The target was the small subunit of assimilatory nitrite reductase (NAD(P)H) from Gammaproteobacteria.

Target sequence: MAWTSVCKINDILPNAGAAALLGDTQVAIFRVQDQFFALSNRDPFSQANVLSRGIVGSLDGKLVVASPIYKQHFTLDGGQCLEDPDVSIPHYAVRVDGDAVQISLSAE

Starting nanobody, numbered sequentially: QVQLVETGGGLVQPGGSLRLSCTASGYTAEFHSDNWVRQAPGKGLEWLSGIFVDIGITYYVDSVKGRFTISRDNAKNTLYLQMNSLQPDDTAVYFCARKEMGGTGGGGYDYWGQGTQVTVSS

In silico complex, binder last:
Amino acid sequence: MAWTSVCKINDILPNAGAAALLGDTQVAIFRVQDQFFALSNRDPFSQANVLSRGIVGSLDGKLVVASPIYKQHFTLDGGQCLEDPDVSIPHYAVRVDGDAVQISLSAE
Amino acid sequence: QVQLVETGGGLVQPGGSLRLSCTASGYTAEFHSDNWVRQAPGKGLEWLSGIFVDIGITYYVDSVKGRFTISRDNAKNTLYLQMNSLQPDDTAVYFCARKEMGGTGGGGYDYWGQGTQVTVSS
Repeated sequence: MAWTSVCKINDILPNAGAAALLGDTQVAIFRVQDQFFALSNRDPFSQANVLSRGIVGSLDGKLVVASPIYKQHFTLDGGQCLEDPDVSIPHYAVRVDGDAVQISLSAE
Repeated sequence: QVQLVETGGGLVQPGGSLRLSCTASGYTAEFHSDNWVRQAPGKGLEWLSGIFVDIGITYYVDSVKGRFTISRDNAKNTLYLQMNSLQPDDTAVYFCARKEMGGTGGGGYDYWGQGTQVTVSS
């Protein structure tokens, strides 16, 4: 499992998101308190790389991001769309090593 | 454009209380999160608390949990921070900050207030 350092913990403020490019993959990274989550940055409904600009929240007891285009909600831990059970987006493993936020594009 | 203005800072003795207000004016996006952040002398920014406006859920950093309460009056577009049991190490400039849907994707917040000074001293 290959880990790429993408930023430091405090480069992303709580409840905020940022985009990073890992190879050819654009990843949206979200922070909730001290936890980090990584999803594909591509909104499958609009085809635009915009999820890092969404709003992090909680819906039905799950942490989610609301996409800025059509406001669908994707779970942070699995990339599942709440409005359409047939739609999901890739999610990626994230860890904190010291002060570094690291992402692995490899399957779990 | 959103403009955020904090009020309610000041000098207070240890153990005292203050209520900070942050009034937003201008266009307000339908979905946003509002946050309180402070900066103590010689230190970096410390996030304290946030509220997600679409669902009303509140979050706190552990060091203020139980002492600080975030709330919001949606009719006045005003964010509050009730601060109780203040200690000298709570001395800082306190900022309100807003993350709007569709705003920055750079890991920060879209709008910041000017800050209000809170000083806890005998």

All structures and binding outcomes here were computed, and none has been confirmed by experiment.

## Step 1: K99T

Variant K99T, in the binder's CDR3, was annotated as sharply lowering predicted affinity relative to the starting design, which served as the reference. The lysine had only grazed target N15 and the stretch from S52 to I55, yet with threonine the binder could not be placed reliably. Such light contacts did not explain so large a loss.

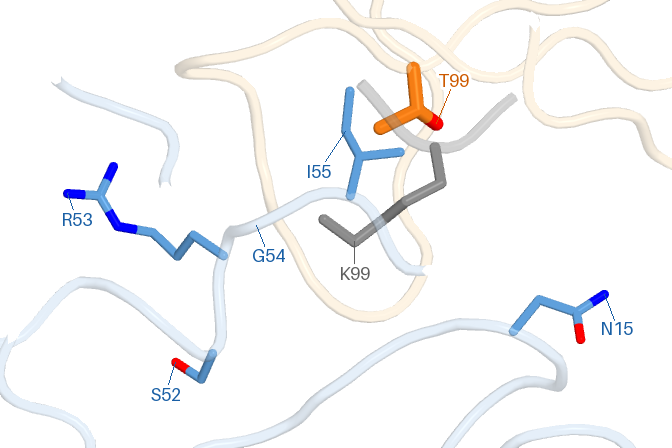
K99T beside target N15 and S52 to I55, with the old side chain gray, the new one orange and target residues blue. Here and below, any dashes link polar atoms that lie close in one sampled model; only those that persist from model to model count as bonds in the text.

## Step 2: I55L

Our model estimated that I55L, in CDR2, left binding about the same. The binder's isoleucine had rested against target G57 and S58, whereas leucine lay against target L59. Moving the side chain's branch point apparently traded one contact for a comparable one, and the swap was not kept.

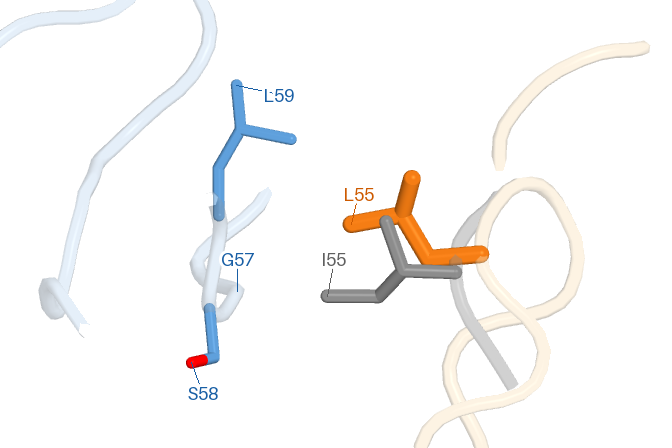
Binder swap I55L with target G57, S58 and L59.

## Step 3: G107T

G107T, in CDR3, probably impaired binding severely, according to the prediction. The glycine had formed backbone-to-backbone hydrogen bonds with target L13 and G17, and the variant had no dependable binding mode. Two main chains this close may leave no room for a branched side chain, so glycine stayed.

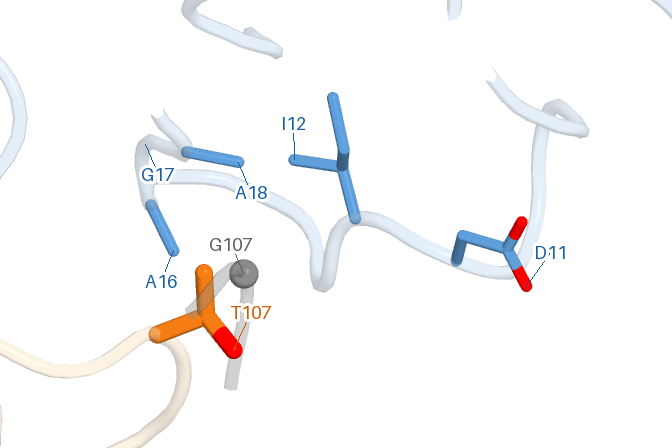
G107T with target D11, I12, A16, G17 and A18.

## Step 4: Y109F

The CDR3 variant Y109F was classed as strongly affinity-lowering in the model. Tyrosine had leaned on target L13 and hydrogen-bonded to the backbone of target P14; with phenylalanine, the complex became uncertain. Because the swap removed only a hydroxyl group, that hydrogen bond was the likely reason tyrosine mattered.

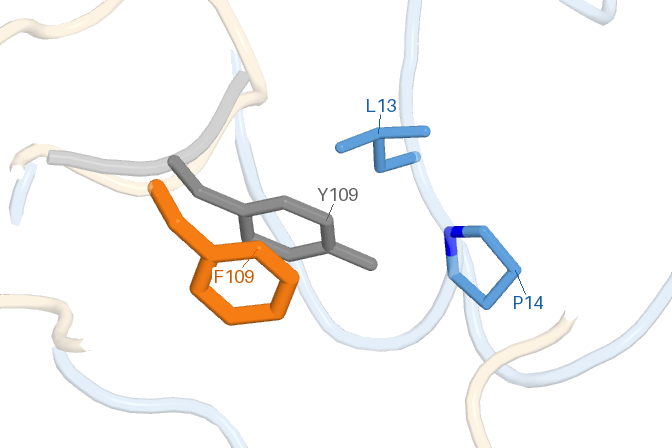
Y109F with target L13 and P14.

## Step 5: M101F, G107I and G108H

Our model estimated that M101F, G107I and G108H, all in CDR3, together greatly diminished binding. In the reference, binder M101 contacted target I55 and P68, binder G107 bonded to the target backbone, and binder G108 brushed target L13 and A16. No credible arrangement emerged for the variant. Crowding at binder position 107 would agree with step 3, but the loss could not be assigned to one swap.

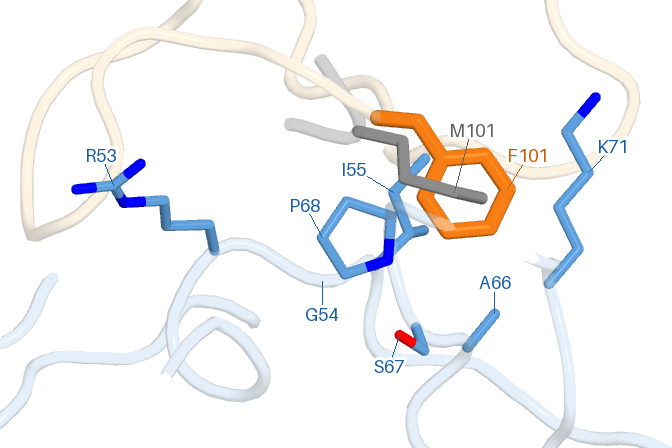
M101F with target R53 to I55, A66 to P68, and K71.

## Step 6: E100P

E100P, in CDR3, was expected to weaken binding drastically. Glutamate had made only glancing contact with target R53 and I55, which did not account for the proline variant's uncertain placement. Proline restricts the backbone and lacks an amide hydrogen, so it may have distorted the loop.

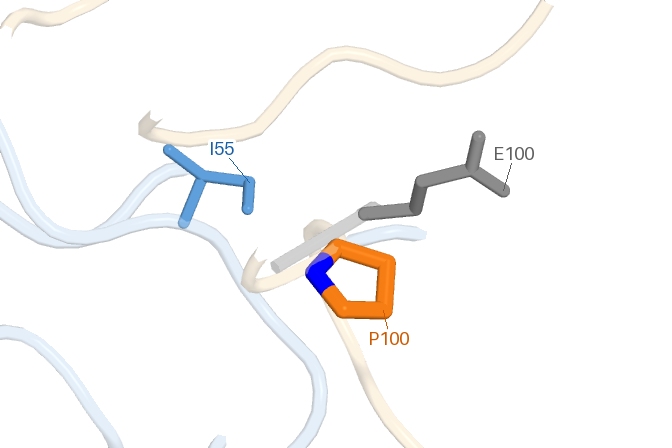
E100P laid onto the reference pose, with target I55.

## Step 7: M101F

Variant M101F alone was annotated as lowering predicted affinity, though less severely than the combination in step 5. Methionine had fitted against target I55 and P68, while phenylalanine gave no trustworthy complex. This nonpolar patch seemed to accept a flexible chain more readily than a rigid ring.

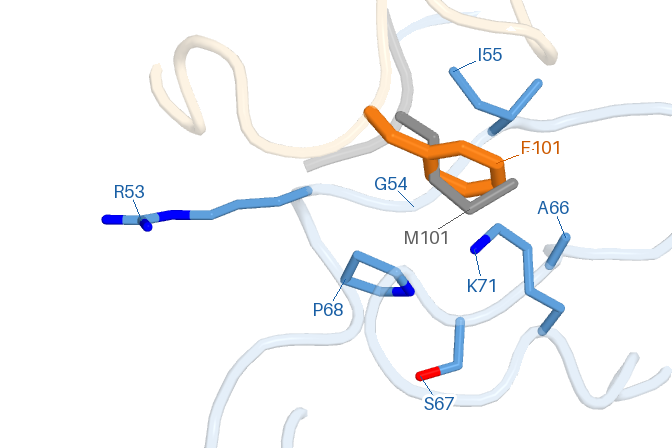
M101F with target residues including I55, A66, P68 and K71.

## Step 8: H32F

Our model estimated that H32F, in CDR1, reduced binding steeply. Histidine had scarcely reached target I55, and the variant could not be positioned with confidence. The contacts offered no clear cause, although the polar ring may have helped shape the binder's own loops. The starting design remained the reference.

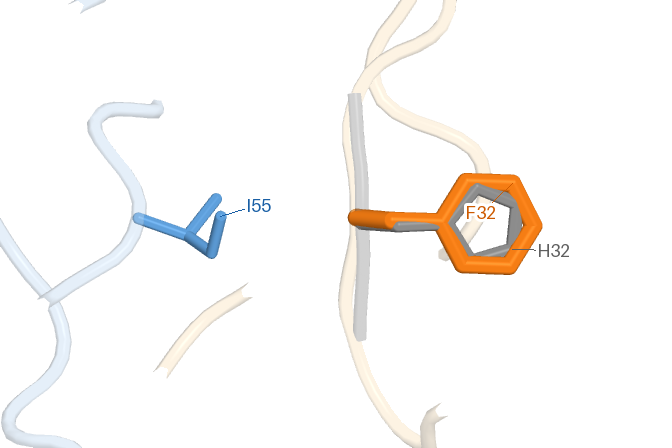
H32F laid onto the reference pose, with target I55.

## Step 9: G105A

G105A, in CDR3, probably improved binding, as judged by the model. Alanine preserved glycine's main-chain hydrogen bond with target A19 and added packing against target R53. A methyl group was apparently large enough to reach the arginine and small enough to leave the backbone pairing intact. This variant became the reference.

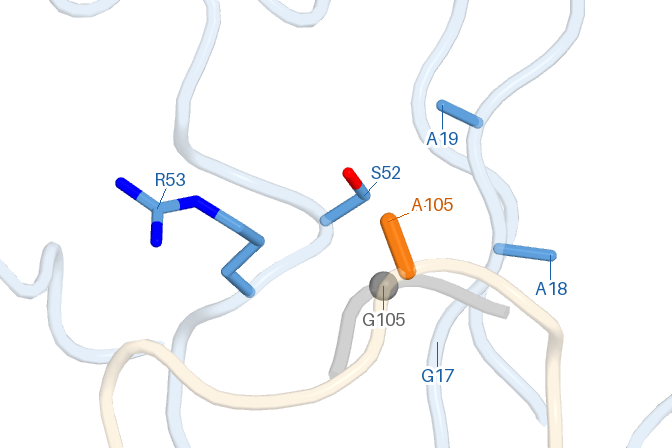
G105A with target G17 to A19, S52 and R53.

## Step 10: Y59R

The CDR2 variant Y59R was labelled as roughly preserving predicted affinity. In the reference, tyrosine only skimmed target S58. Arginine settled against target Q33, as did the binder's framework residue W47, but these contacts brought no evident net benefit. The swap was not carried forward.

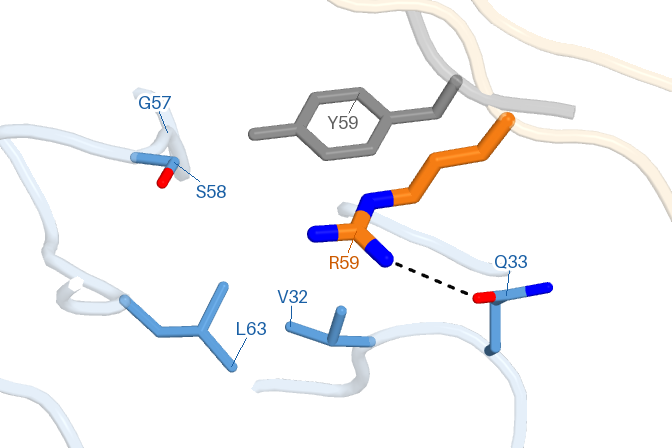
Y59R with target V32, Q33, G57, S58 and L63.

## Step 11: F31Y, Y59R and M101L

Our model estimated that F31Y, Y59R and M101L, one in each CDR, together boosted binding. The ring at binder position 31 shifted from target K71 to A66, and binder E30 gained a salt bridge with that lysine. Binder R59 both packed against and hydrogen-bonded to target Q33. Binder L101 retained methionine's contacts with target I55, A66 and P68 and added G54 and K71.

Leucine's compact shape may have suited this patch, but only Y59R had been tried alone, so no single swap could be credited. All three joined G105A in the reference.

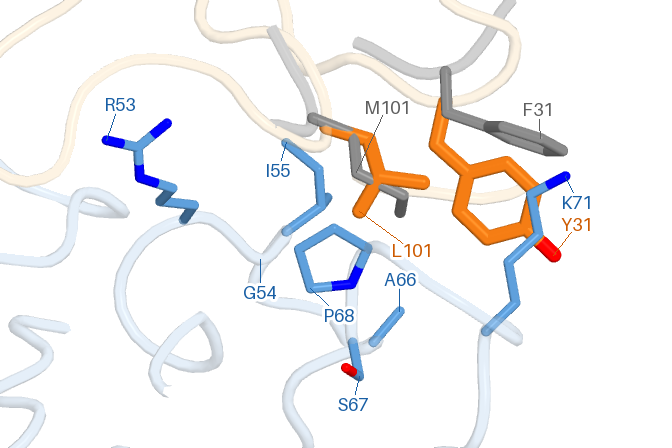
M101L and F31Y with target residues including G54, I55, A66, P68 and K71.

## Step 12: E30W, N35I and G102E

E30W and N35I in CDR1, combined with G102E in CDR3, were predicted to impair binding badly. Binder E30 had supplied the salt bridge to target K71, binder N35 had lightly touched target N15, and binder G102 had paired with the backbone of target R53. The variant found no convincing fit and was dropped. Losing the charge pair or crowding the backbone could each have contributed.

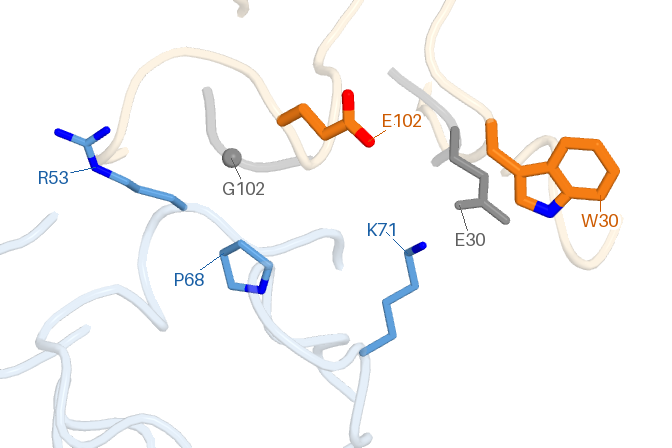
G102E and E30W laid onto the reference pose, with target R53, P68 and K71.

## Step 13: F52T

Variant F52T, in CDR2, was annotated as greatly enhancing predicted affinity. Phenylalanine had pressed against target N15, whereas threonine hardly touched target I55, V56 and G57. The gains appeared nearby: binder I55 acquired packing against target I55 and L59, plus a backbone-to-backbone hydrogen bond with target S58. Removing the bulky ring may have let the loop settle closer to this target strand. The swap was added to the reference.

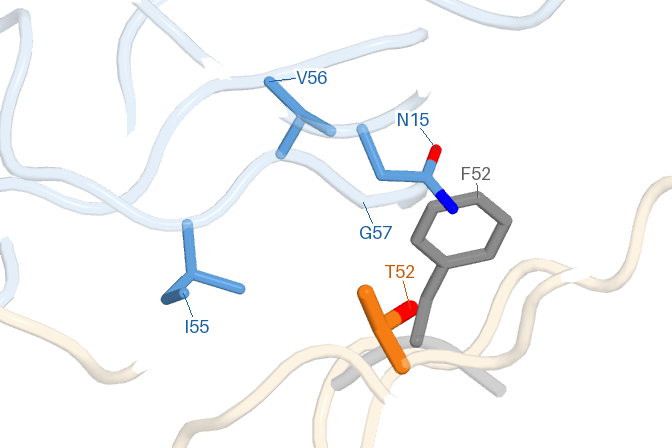
F52T with target N15, I55, V56 and G57.

## Step 14: N35R, A105L and G108F

Our model estimated that N35R in CDR1, with A105L and G108F in CDR3, diminished binding sharply. By now, binder N35 hydrogen-bonded to target N15. Binder A105 still engaged target A19 and R53, and binder G108 just reached target L13 and A16. Enlarging all three left the binding mode unresolved, which suggested crowding without showing where.

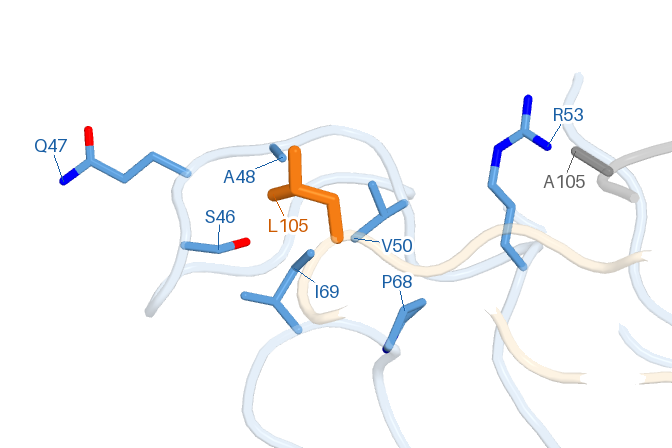
A105L laid onto the reference pose, with target S46 to A48, V50, R53, P68 and I69.

## Step 15: G102L

G102L, in CDR3, probably caused a large loss of binding, by the model's estimate. Glycine had hydrogen-bonded to the main chain of target R53, and leucine yielded no reliable complex. Taken with step 12, this suggested that the position needed glycine's small size or its freedom to adopt unusual backbone angles.

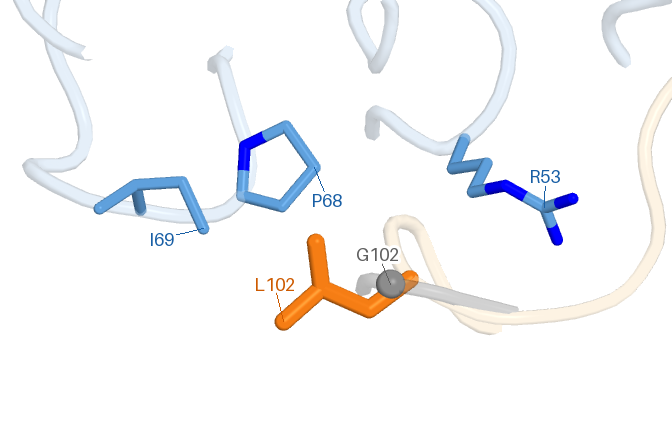
G102L laid onto the reference pose, with target R53, P68 and I69.

## Step 16: L101F

The CDR3 variant L101F was classed as strongly lowering predicted affinity and was not kept. Phenylalanine maintained leucine's contacts with target G54, I55, P68 and K71 and added A66 and S67. Elsewhere, however, target H73 lost its hydrogen bond with binder Y31 and its packing with binder I55, while binder K99 no longer rested on target I55. The ring seemed to gain contacts at its neighbors' expense, consistent with its poor showing in step 7.

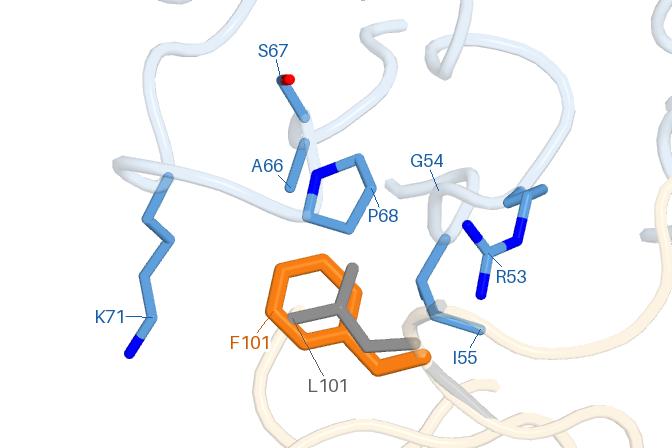
L101F with target R53 to I55, A66 to P68, and K71.

## The resulting design

The best design came from step 13 and carried F31Y, F52T, Y59R, M101L and G105A. It was predicted to bind far better than the starting nanobody, with a confidently modelled interface.

Final sequence: QVQLVETGGGLVQPGGSLRLSCTASGYTAEYHSDNWVRQAPGKGLEWLSGITVDIGITRYVDSVKGRFTISRDNAKNTLYLQMNSLQPDDTAVYFCARKELGGTAGGGYDYWGQGTQVTVSS

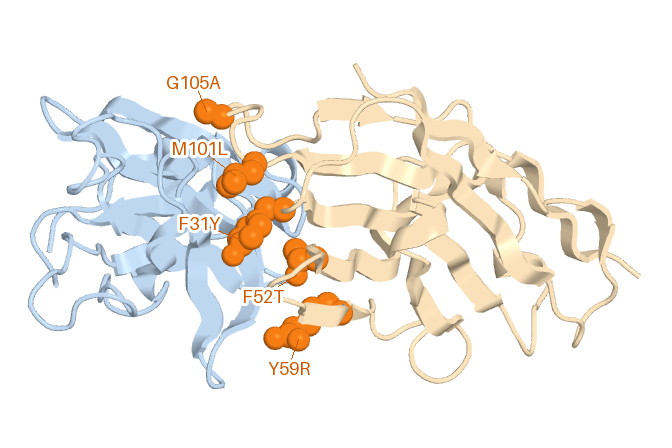
The final complex, with the target pale blue, the binder pale orange and side chains that differ from the start as orange spheres.

## What the predictions favored

The predictions favored small CDR3 residues that hydrogen-bonded to the target backbone: G102 to target R53, A105 to target A19, and G107 to target L13 and G17. Binder position 101 suited an aliphatic chain, such as leucine, against target I55 and P68. Tyrosine was preferred at binder position 109, bonding to target P14 and covering target L13 alongside binder W112.

In CDR2, the small threonine at position 52 was favored, apparently allowing binder I55 to pair with the target strand at S58. Polar links from binder E30, Y31 and N35 to target K71, H73 and N15, respectively, rounded out the interface, though none was tested alone.

The swaps to avoid were those that enlarged binder G102 or G107, put phenylalanine at binder positions 32, 101 or 109, or introduced T99 or P100 into CDR3. Light contact did not make a residue safe to replace, and added contacts did not guarantee better predicted binding.